The target is the CRISPR-associated protein Csx16, from Pseudomonadota.

Target sequence: MTQYFISRHPGAIIWARKQGFEAVQIAHLDCALIQPGDTVMGTLPVHLAAEVCRRGARYLHLQVNIPAELRGQELDAETLEQLGACLTAFEVRRIDD

Starting binder: SNGPINAGNLSPKEADELADKVASYLLEKVGVSSKNKKAKEALKEIIKEWLAQDEDEEFKSEESVIKYYEKDIDEIAAMAKKHYGVDIEELKRQ

The predicted pose of the binder on its target:
């Protein structure tokens, strides 16, 4: 069982590890990697989140509200925590599957 | 135009046009003609999917997008082979 964190942002990876996740960081998800029982964390578009769930993996969505003045900046883990970053479990399914 | 680009605000048409430009650049950089239809479509589809995954990114220009994905050219080539049967190494300088 593997934990994946889909991000290029070092601060997000560090933040996730501080939450207790032993995640493998990858920049872009290839759903072929996903096995039942895996965990996938990130800000995936809905169709990929649905495919993760269809493959029997758990999807944890990274939720954080980034103020406009901070957009496009590399945010460290402390800043993400101060902005209220959290991981929320979602079960996503494409309708008409 | 080379104005700022927010990947999360691209329409399907804009994403397709941007991915086309990035795919063409990357193919030519590795010595594969951007007129190779199969190779072009494979890279374009990979880049469109990655743009969707990178929706929180802001770029200064189209050139910035190209440079961003250029860093992953080996991974893109691997994805093209794995998912589209396109072997970039075999196609180089034919």
């Amino acid at each position: 069982m593997t934990q994946y964190f889909i991000s290029r942002h070092p601060g997000a990876i560090i933040w996730a590890r501080k939450q207790g996740f032993e995640a493998v960081q990858i920049a872009h998800l290839d759903c072929a990697l996903i096995q039942p029982g895996d965990t996938v964390m990130g800000t995936l578009p809905v169709h990929l989140a649905a495919e993760v769930c269809r493959r029997g993996a758990r999807y944890l969505h990274l939720q954080v509200n980034i103020p406009a003045e901070l957009r496009g900046q590399e945010l460290d883990a402390e800043t993400l925590e101060q902005l209220g970053a959290c991981l929320t479990a979602f079960e996503v399914r494409r309708i008409d599957d | 135009s080379n104005g700022p680009i927010n990947a999360g605000n691209l329409s399907p048409k804009e994403a397709d046009e941007l991915a086309d430009k990035v795919a063409s650049y990357l193919l030519e950089k590795v010595g594969v003609s951007s007129k190779n239809k199969k190779a072009k479509e494979a890279l374009k589809e990979i880049i469109k999917e990655w743009l969707a995954q990178d929706e929180d990114e802001e770029f200064k220009s189209e050139e910035s997008v190209i440079k961003y994905y250029e860093k992953d050219i080996d991974e893109i080539a691997a994805m093209a082979k794995k998912h589209y049967g396109v072997d970039i190494e075999e196609l180089k300088r034919q």

Every structure and binding effect described here was computed, and none was measured.

## Design 1: E55->Y and E75->Y

With E55->Y in a binder loop and E75->Y in helix 3, predicted affinity was much higher than for the starting binder. E55 had only grazed the target's T43, whereas Y55 lay across T43, L44 and P45 and hydrogen-bonded to the T43 backbone. E75 had made no lasting contact, but Y75 rested against the target's I26 and H28 and hydrogen-bonded to the H28 backbone.

Tyrosine offers a broad ring and a hydroxyl, which probably suited both sites, though this design could not divide the credit. The binder's D56 also gained a hydrogen bond to T43, Y68 a backbone hydrogen bond to the target's R8, and Y69 a contact with H28. This became the incumbent.

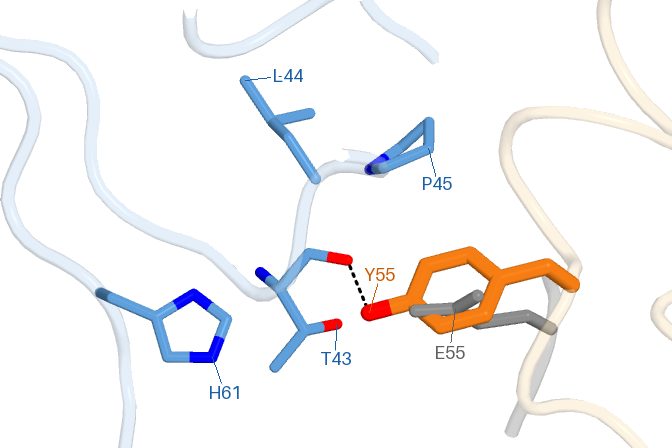
E55->Y beside T43, L44, P45 and H61, with the old side chain in gray, the new one in orange and target residues in blue. Throughout, dashed lines are the polar contacts of just the one model drawn; the text goes by what most predictions agree on, which may be fewer bonds.

## Design 2: Y55->M

Y55->M came out behind in the prediction. Methionine still touched the target's P45, but gave up the contacts with T43 and L44, including the backbone hydrogen bond. A flexible, greasy chain seemed a poor substitute for the ring and its hydroxyl, and Y55 stayed.

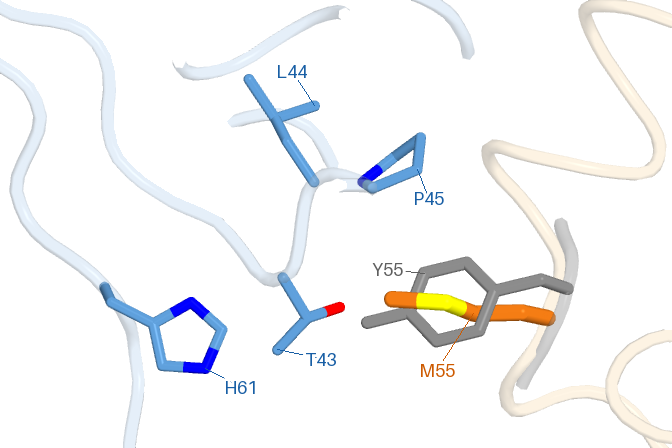
Y55->M near the target's T43, L44, P45 and H61.

## Design 3: D54->N

Computed binding fell sharply with D54->N in helix 2. The aspartate had sat against the target's H28 and hydrogen-bonded to it, while the variant could not be placed reliably. Asparagine is nearly the same shape but neutral, which suggested that the negative charge mattered. The incumbent kept D54.

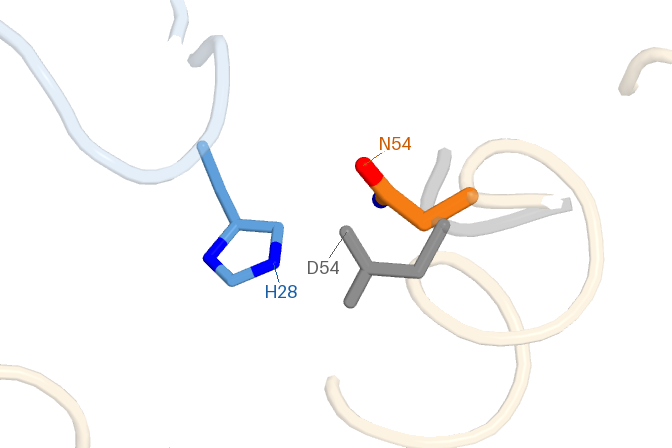
D54->N by the target's H28, with the variant laid onto the incumbent's pose.

## Design 4: Q53->I and Y55->H

Q53->I with Y55->H was predicted to be very harmful. In helix 2, Q53 had nestled against the target's H28, L29 and L48 and hydrogen-bonded to the L29 backbone. Isoleucine cannot make that side-chain bond, and histidine has less reach than tyrosine. No dependable pose emerged to show which mattered more, and both were dropped.

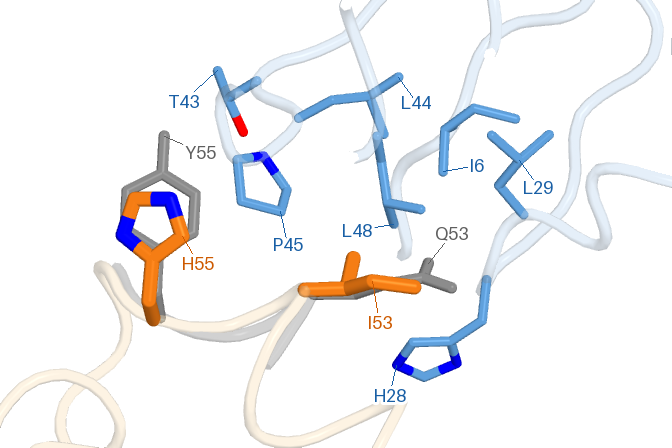
Q53->I and Y55->H among the target's H28, L29, T43, L44, P45 and L48, overlaid on the incumbent's pose.

## Design 5: Y55->I and E57->Q

The loop mutations Y55->I and E57->Q left predicted affinity far lower. They removed the ring covering the target's T43 to P45 and neutralized a glutamate that had hydrogen-bonded to the target's H9. Either could have been responsible, and the variant's position on the target was uncertain. Neither was kept.

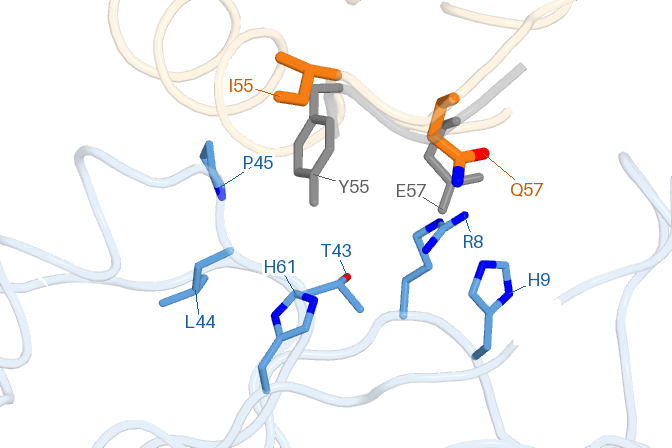
Y55->I and E57->Q near the target's R8, H9, T43, L44 and P45.

## Design 6: Q53->L

On its own, Q53->L was predicted to weaken binding greatly. Leucine might seem a natural neighbor for the target's L29 and L48, but the model found no convincing placement for the variant. Glutamine's hydrogen bond to the L29 backbone was probably worth more than extra hydrophobicity, so Q53 remained.

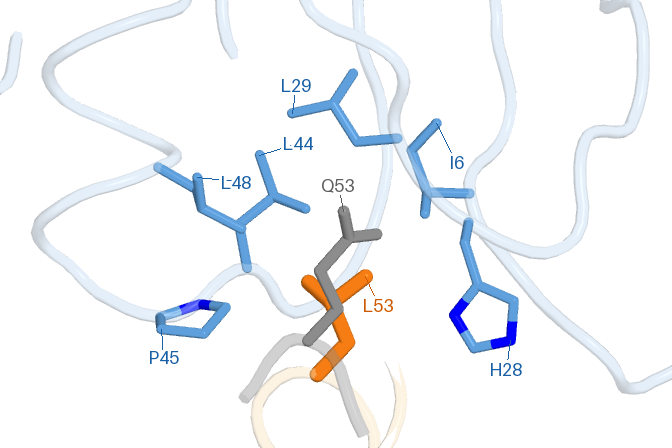
Q53->L among the target's I6, H28, L29 and L48.

## Design 7: Q53->S and Y55->V

Q53->S and Y55->V together came out far behind in the prediction. Serine is polar but probably too short to reach the target's L29 backbone as glutamine had, and valine offers much less surface to T43, L44 and P45 than tyrosine. With no trustworthy pose, these remained guesses. The incumbent stood.

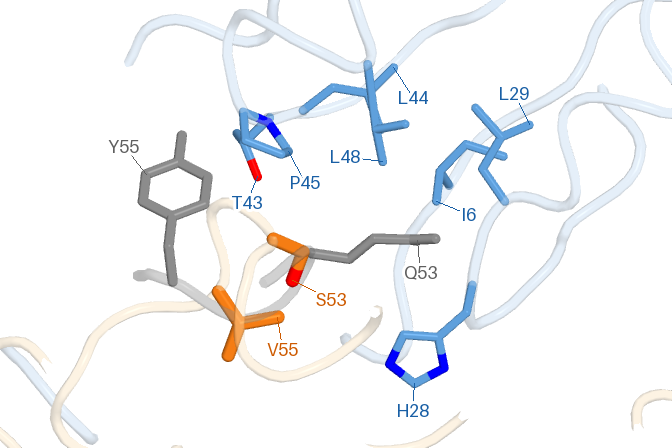
Y55->V and Q53->S near the target's H28, L29, T43, L44 and P45, superimposed on the incumbent's pose.

## Design 8: M79->N

M79->N in helix 3 sent computed binding steeply down. Methionine had leaned on the target's D30, which the shorter asparagine only brushed. A close approach between like charges, the binder's K71 and the target's R8, also disappeared, but this did not rescue the design. Reach and packing appeared to matter at position 79, and methionine stayed.

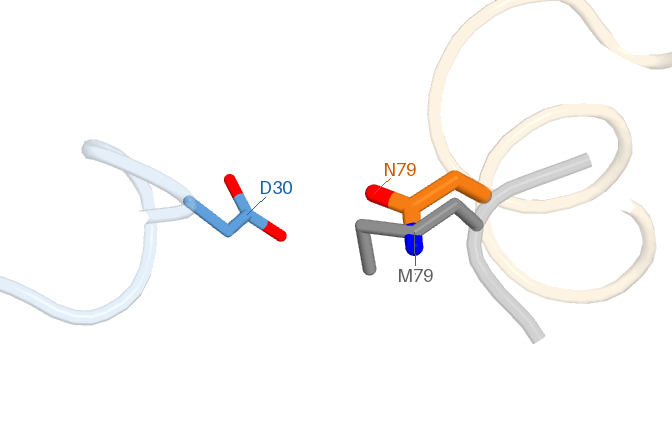
M79->N beside the target's D30.

## Design 9: D54->K and E57->M

Predicted affinity was much lower with D54->K and E57->M. The two acids had hydrogen-bonded to the target's H28 and H9, respectively, and the variant had no well-defined pose. Reversing the charge at 54 was a plausible cause given D54->N, although methionine at 57 may have contributed. Both were discarded.

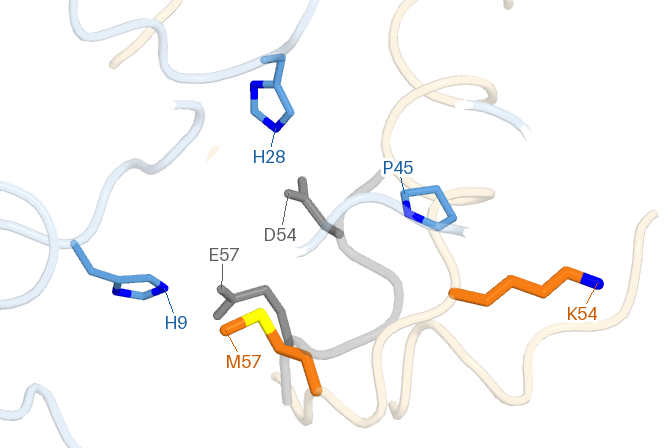
E57->M and D54->K near the target's H9, H28 and P45, laid onto the incumbent's pose.

## Design 10: D56->S and K82->A

Combining D56->S in the loop with K82->A in helix 3 was predicted to be strongly harmful. D56 had hydrogen-bonded to the target's T43, and K82 had formed a salt bridge with its D30. Shortening both may have loosened separate anchors, but the model could not settle on a placement. Neither mutation carried forward.

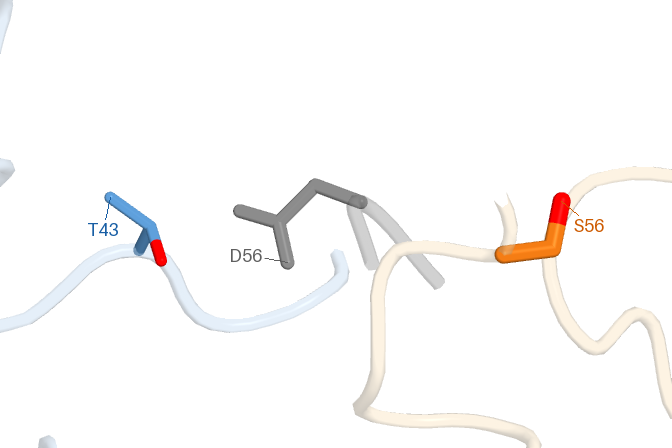
D56->S by the target's T43, overlaid on the incumbent's pose.

## Design 11: A52->W

Computed binding went down with A52->W in helix 2. Alanine had made only glancing contact with the target's P45 and H47, while tryptophan pressed against H47. The contacts did not explain the loss, though added bulk was evidently not enough here. The incumbent was unchanged.

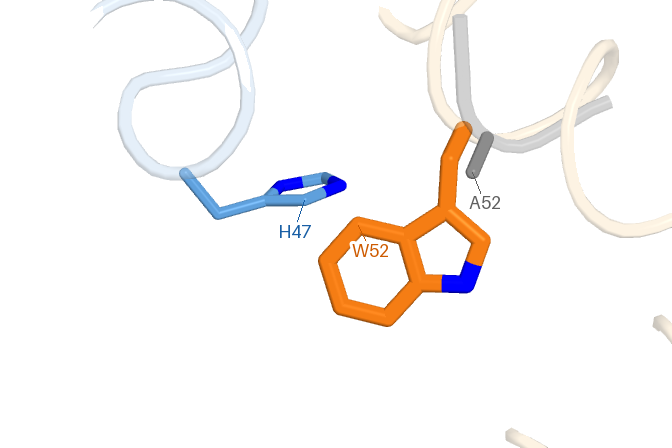
A52->W beside the target's H47.

## Design 12: Y68->D

Y68->D in helix 3 was predicted to strengthen binding. Tyrosine had rested against the target's R8 and made a backbone hydrogen bond to it, whereas aspartate stayed in contact and formed a salt bridge. The binder's D54 also paired with R8, E57 settled against the target's H9, and K71 no longer crowded R8.

Those gains apparently outweighed the loss of the binder's D72 salt bridge to R8 and of Y75's packing against the target's H28. This design became the incumbent.

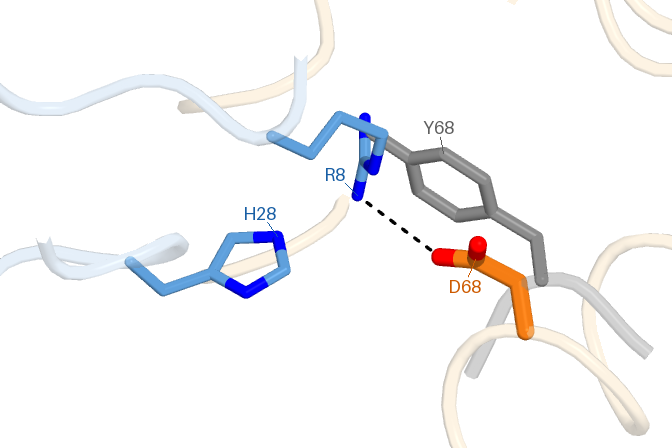
Y68->D near the target's R8 and H28.

## Design 13: W50->F and A52->E

Two helix 2 mutations, W50->F and A52->E, came out ahead in the prediction. Phenylalanine kept tryptophan's contact with the target's H28. Glutamate both touched and hydrogen-bonded to the target's H47, which alanine had hardly reached, and the binder's Y75 gained a hydrogen bond to the target's D30 backbone. A polar partner may suit H47, but neither mutation was tested alone. Both joined the incumbent.

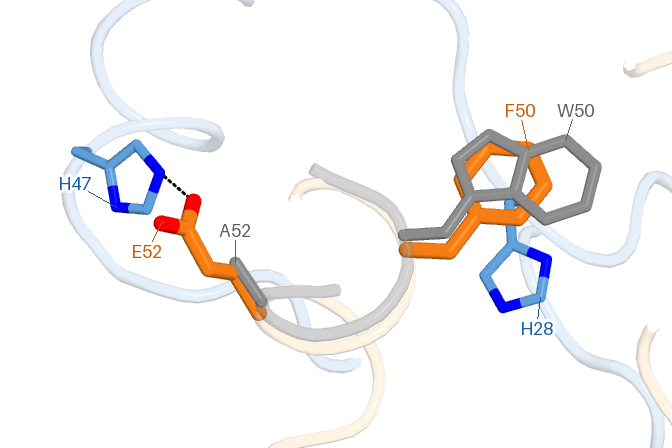
A52->E and W50->F with the target's H28 and H47.

## Design 14: Y55->A and D68->Y

Y55->A with the reversal D68->Y was predicted to weaken binding severely. Alanine had no persistent hold on the target, and the binder's D56 lost its hydrogen bond to T43. Y68 touched and hydrogen-bonded to the target's R8, but the salt bridges to R8 from positions 54, 57 and 68 vanished, while the one from D72 returned. Both mutations probably cost something, and neither was retained.

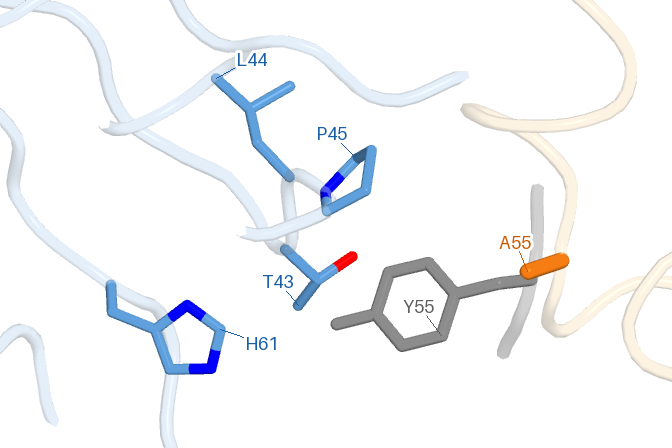
Y55->A near the target's T43, L44, P45 and H61.

## Design 15: H83->F

Predicted affinity was far lower after H83->F in helix 3. Histidine had lain against the target's D30 and hydrogen-bonded to it, but the variant's placement was unreliable. Phenylalanine supplies a ring with no hydrogen-bond donor, likely a poor match for a carboxylate. H83 stayed.

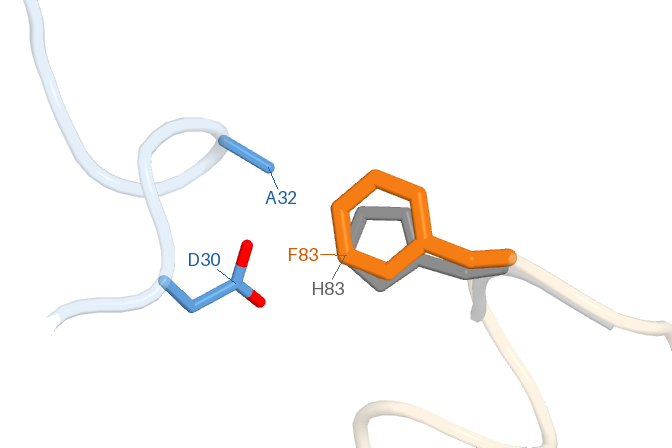
H83->F by the target's D30 and A32, superimposed on the incumbent's pose.

## Design 16: Y55->E

Restoring the starting residue with Y55->E was predicted to be very harmful. Glutamate only skimmed the target's P45, leaving behind tyrosine's packing along T43 to P45 and its backbone hydrogen bond. This single mutation showed that Y55 mattered in its own right in the model, and the incumbent kept it.

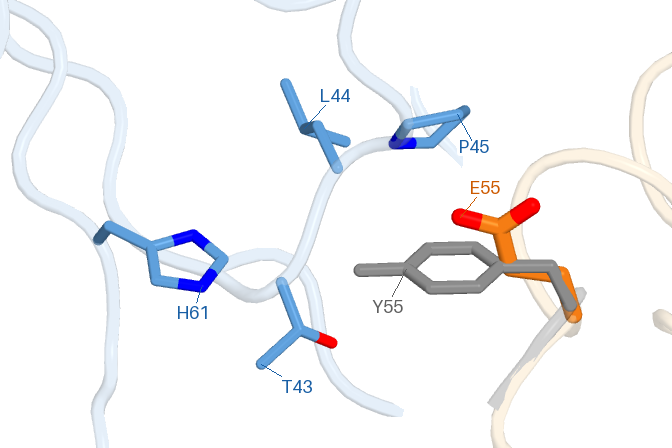
Y55->E near the target's T43, L44, P45 and H61.

## Design 17: H83->N

H83->N finished far behind in the prediction. Asparagine preserved the hydrogen bond to the target's D30 but lost the packing. Farther off, the binder's Y55 slipped from the target's T43 and L44, and D56 lost its bond to T43. Together with H83->F, this suggested that the position needed both a ring and a donor. Histidine remained.

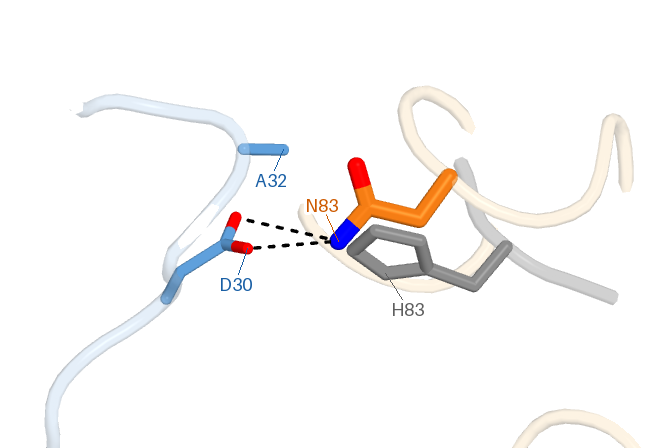
H83->N beside the target's D30 and A32.

## Design 18: D56->L and E57->Q

With D56->L and E57->Q in the loop, computed binding went down. Leucine touched the target's T43 without aspartate's hydrogen bond. Glutamine lay against the target's R8 but lost glutamate's salt bridge to it, along with the hydrogen bond and packing at H9. Simple contact seemed unable to replace these polar interactions, though the mutations' shares were unknown. Both were dropped.

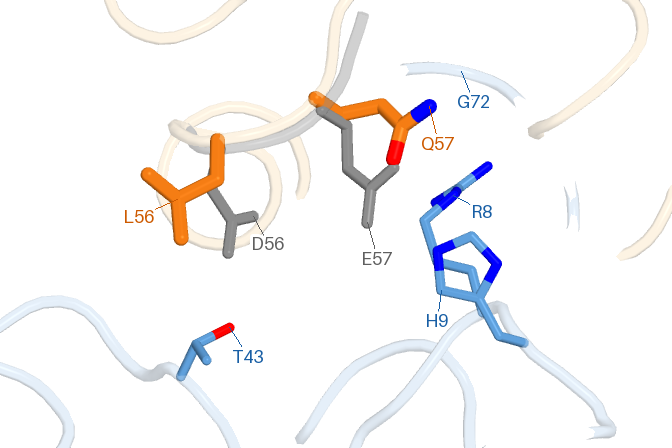
E57->Q and D56->L near the target's R8, H9, T43 and G72.

## Design 19: E58->P and Y69->H

E58->P in the loop and Y69->H in helix 3 lowered predicted affinity substantially. E58 had been only loosely in touch with the target's R71 and G72, while Y69 had rested on its H28. Proline may have distorted the loop, or histidine may have covered H28 less well, but no reliable pose was available to tell. The incumbent held.

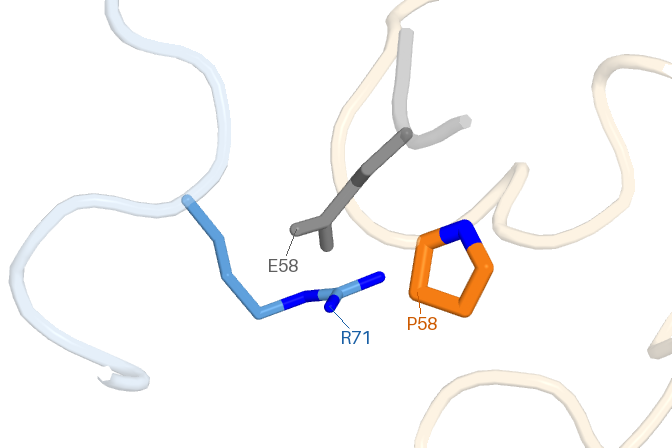
E58->P near the target's R71, laid onto the incumbent's pose.

## What the predictions favor

The best binder was design 13, carrying W50->F, A52->E, E55->Y, Y68->D and E75->Y. Its predicted affinity was much higher than that of the starting binder, and its interface was modelled with confidence.

Final binder: SNGPINAGNLSPKEADELADKVASYLLEKVGVSSKNKKAKEALKEIIKEFLEQDYDEEFKSEESVIKDYEKDIDYIAAMAKKHYGVDIEELKRQ

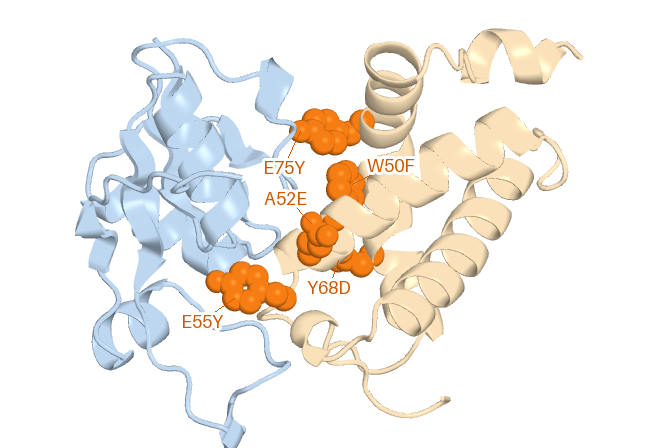
The final complex, with the target in pale blue, the binder in pale orange and side chains that differ from the start as orange spheres.

The predictions favored tyrosine at binder position 55, covering the target's T43, L44 and P45 and bonding to the T43 backbone, with D56 as a polar partner for T43. Around the target's R8 and H9 they favored negative charge, supplied by the binder's D54, E57 and D68.

The target's H28 was a hub, ringed by the binder's aromatic F50, Y69 and Y75 and hydrogen-bonded by D54 and D72. Beside it, the binder's Q53 combined packing with a bond to the target's L29 backbone. The target's D30 was best served by a long side chain in M79, a positive charge in K82 and a hydrogen-bonding ring in H83. E52 gave the target's H47 a polar partner, although its benefit, like those of F50 and Y75, was never isolated.

The predictions argued against replacing Y55, neutralizing D54, shortening M79 or putting tryptophan at 52. They also disfavored a purely hydrophobic residue at 53 or 83, and a hydrogen bond without the packing at 83. At 53, 55 and 83 alike, the preferred side chain both lay against the target and hydrogen-bonded to it.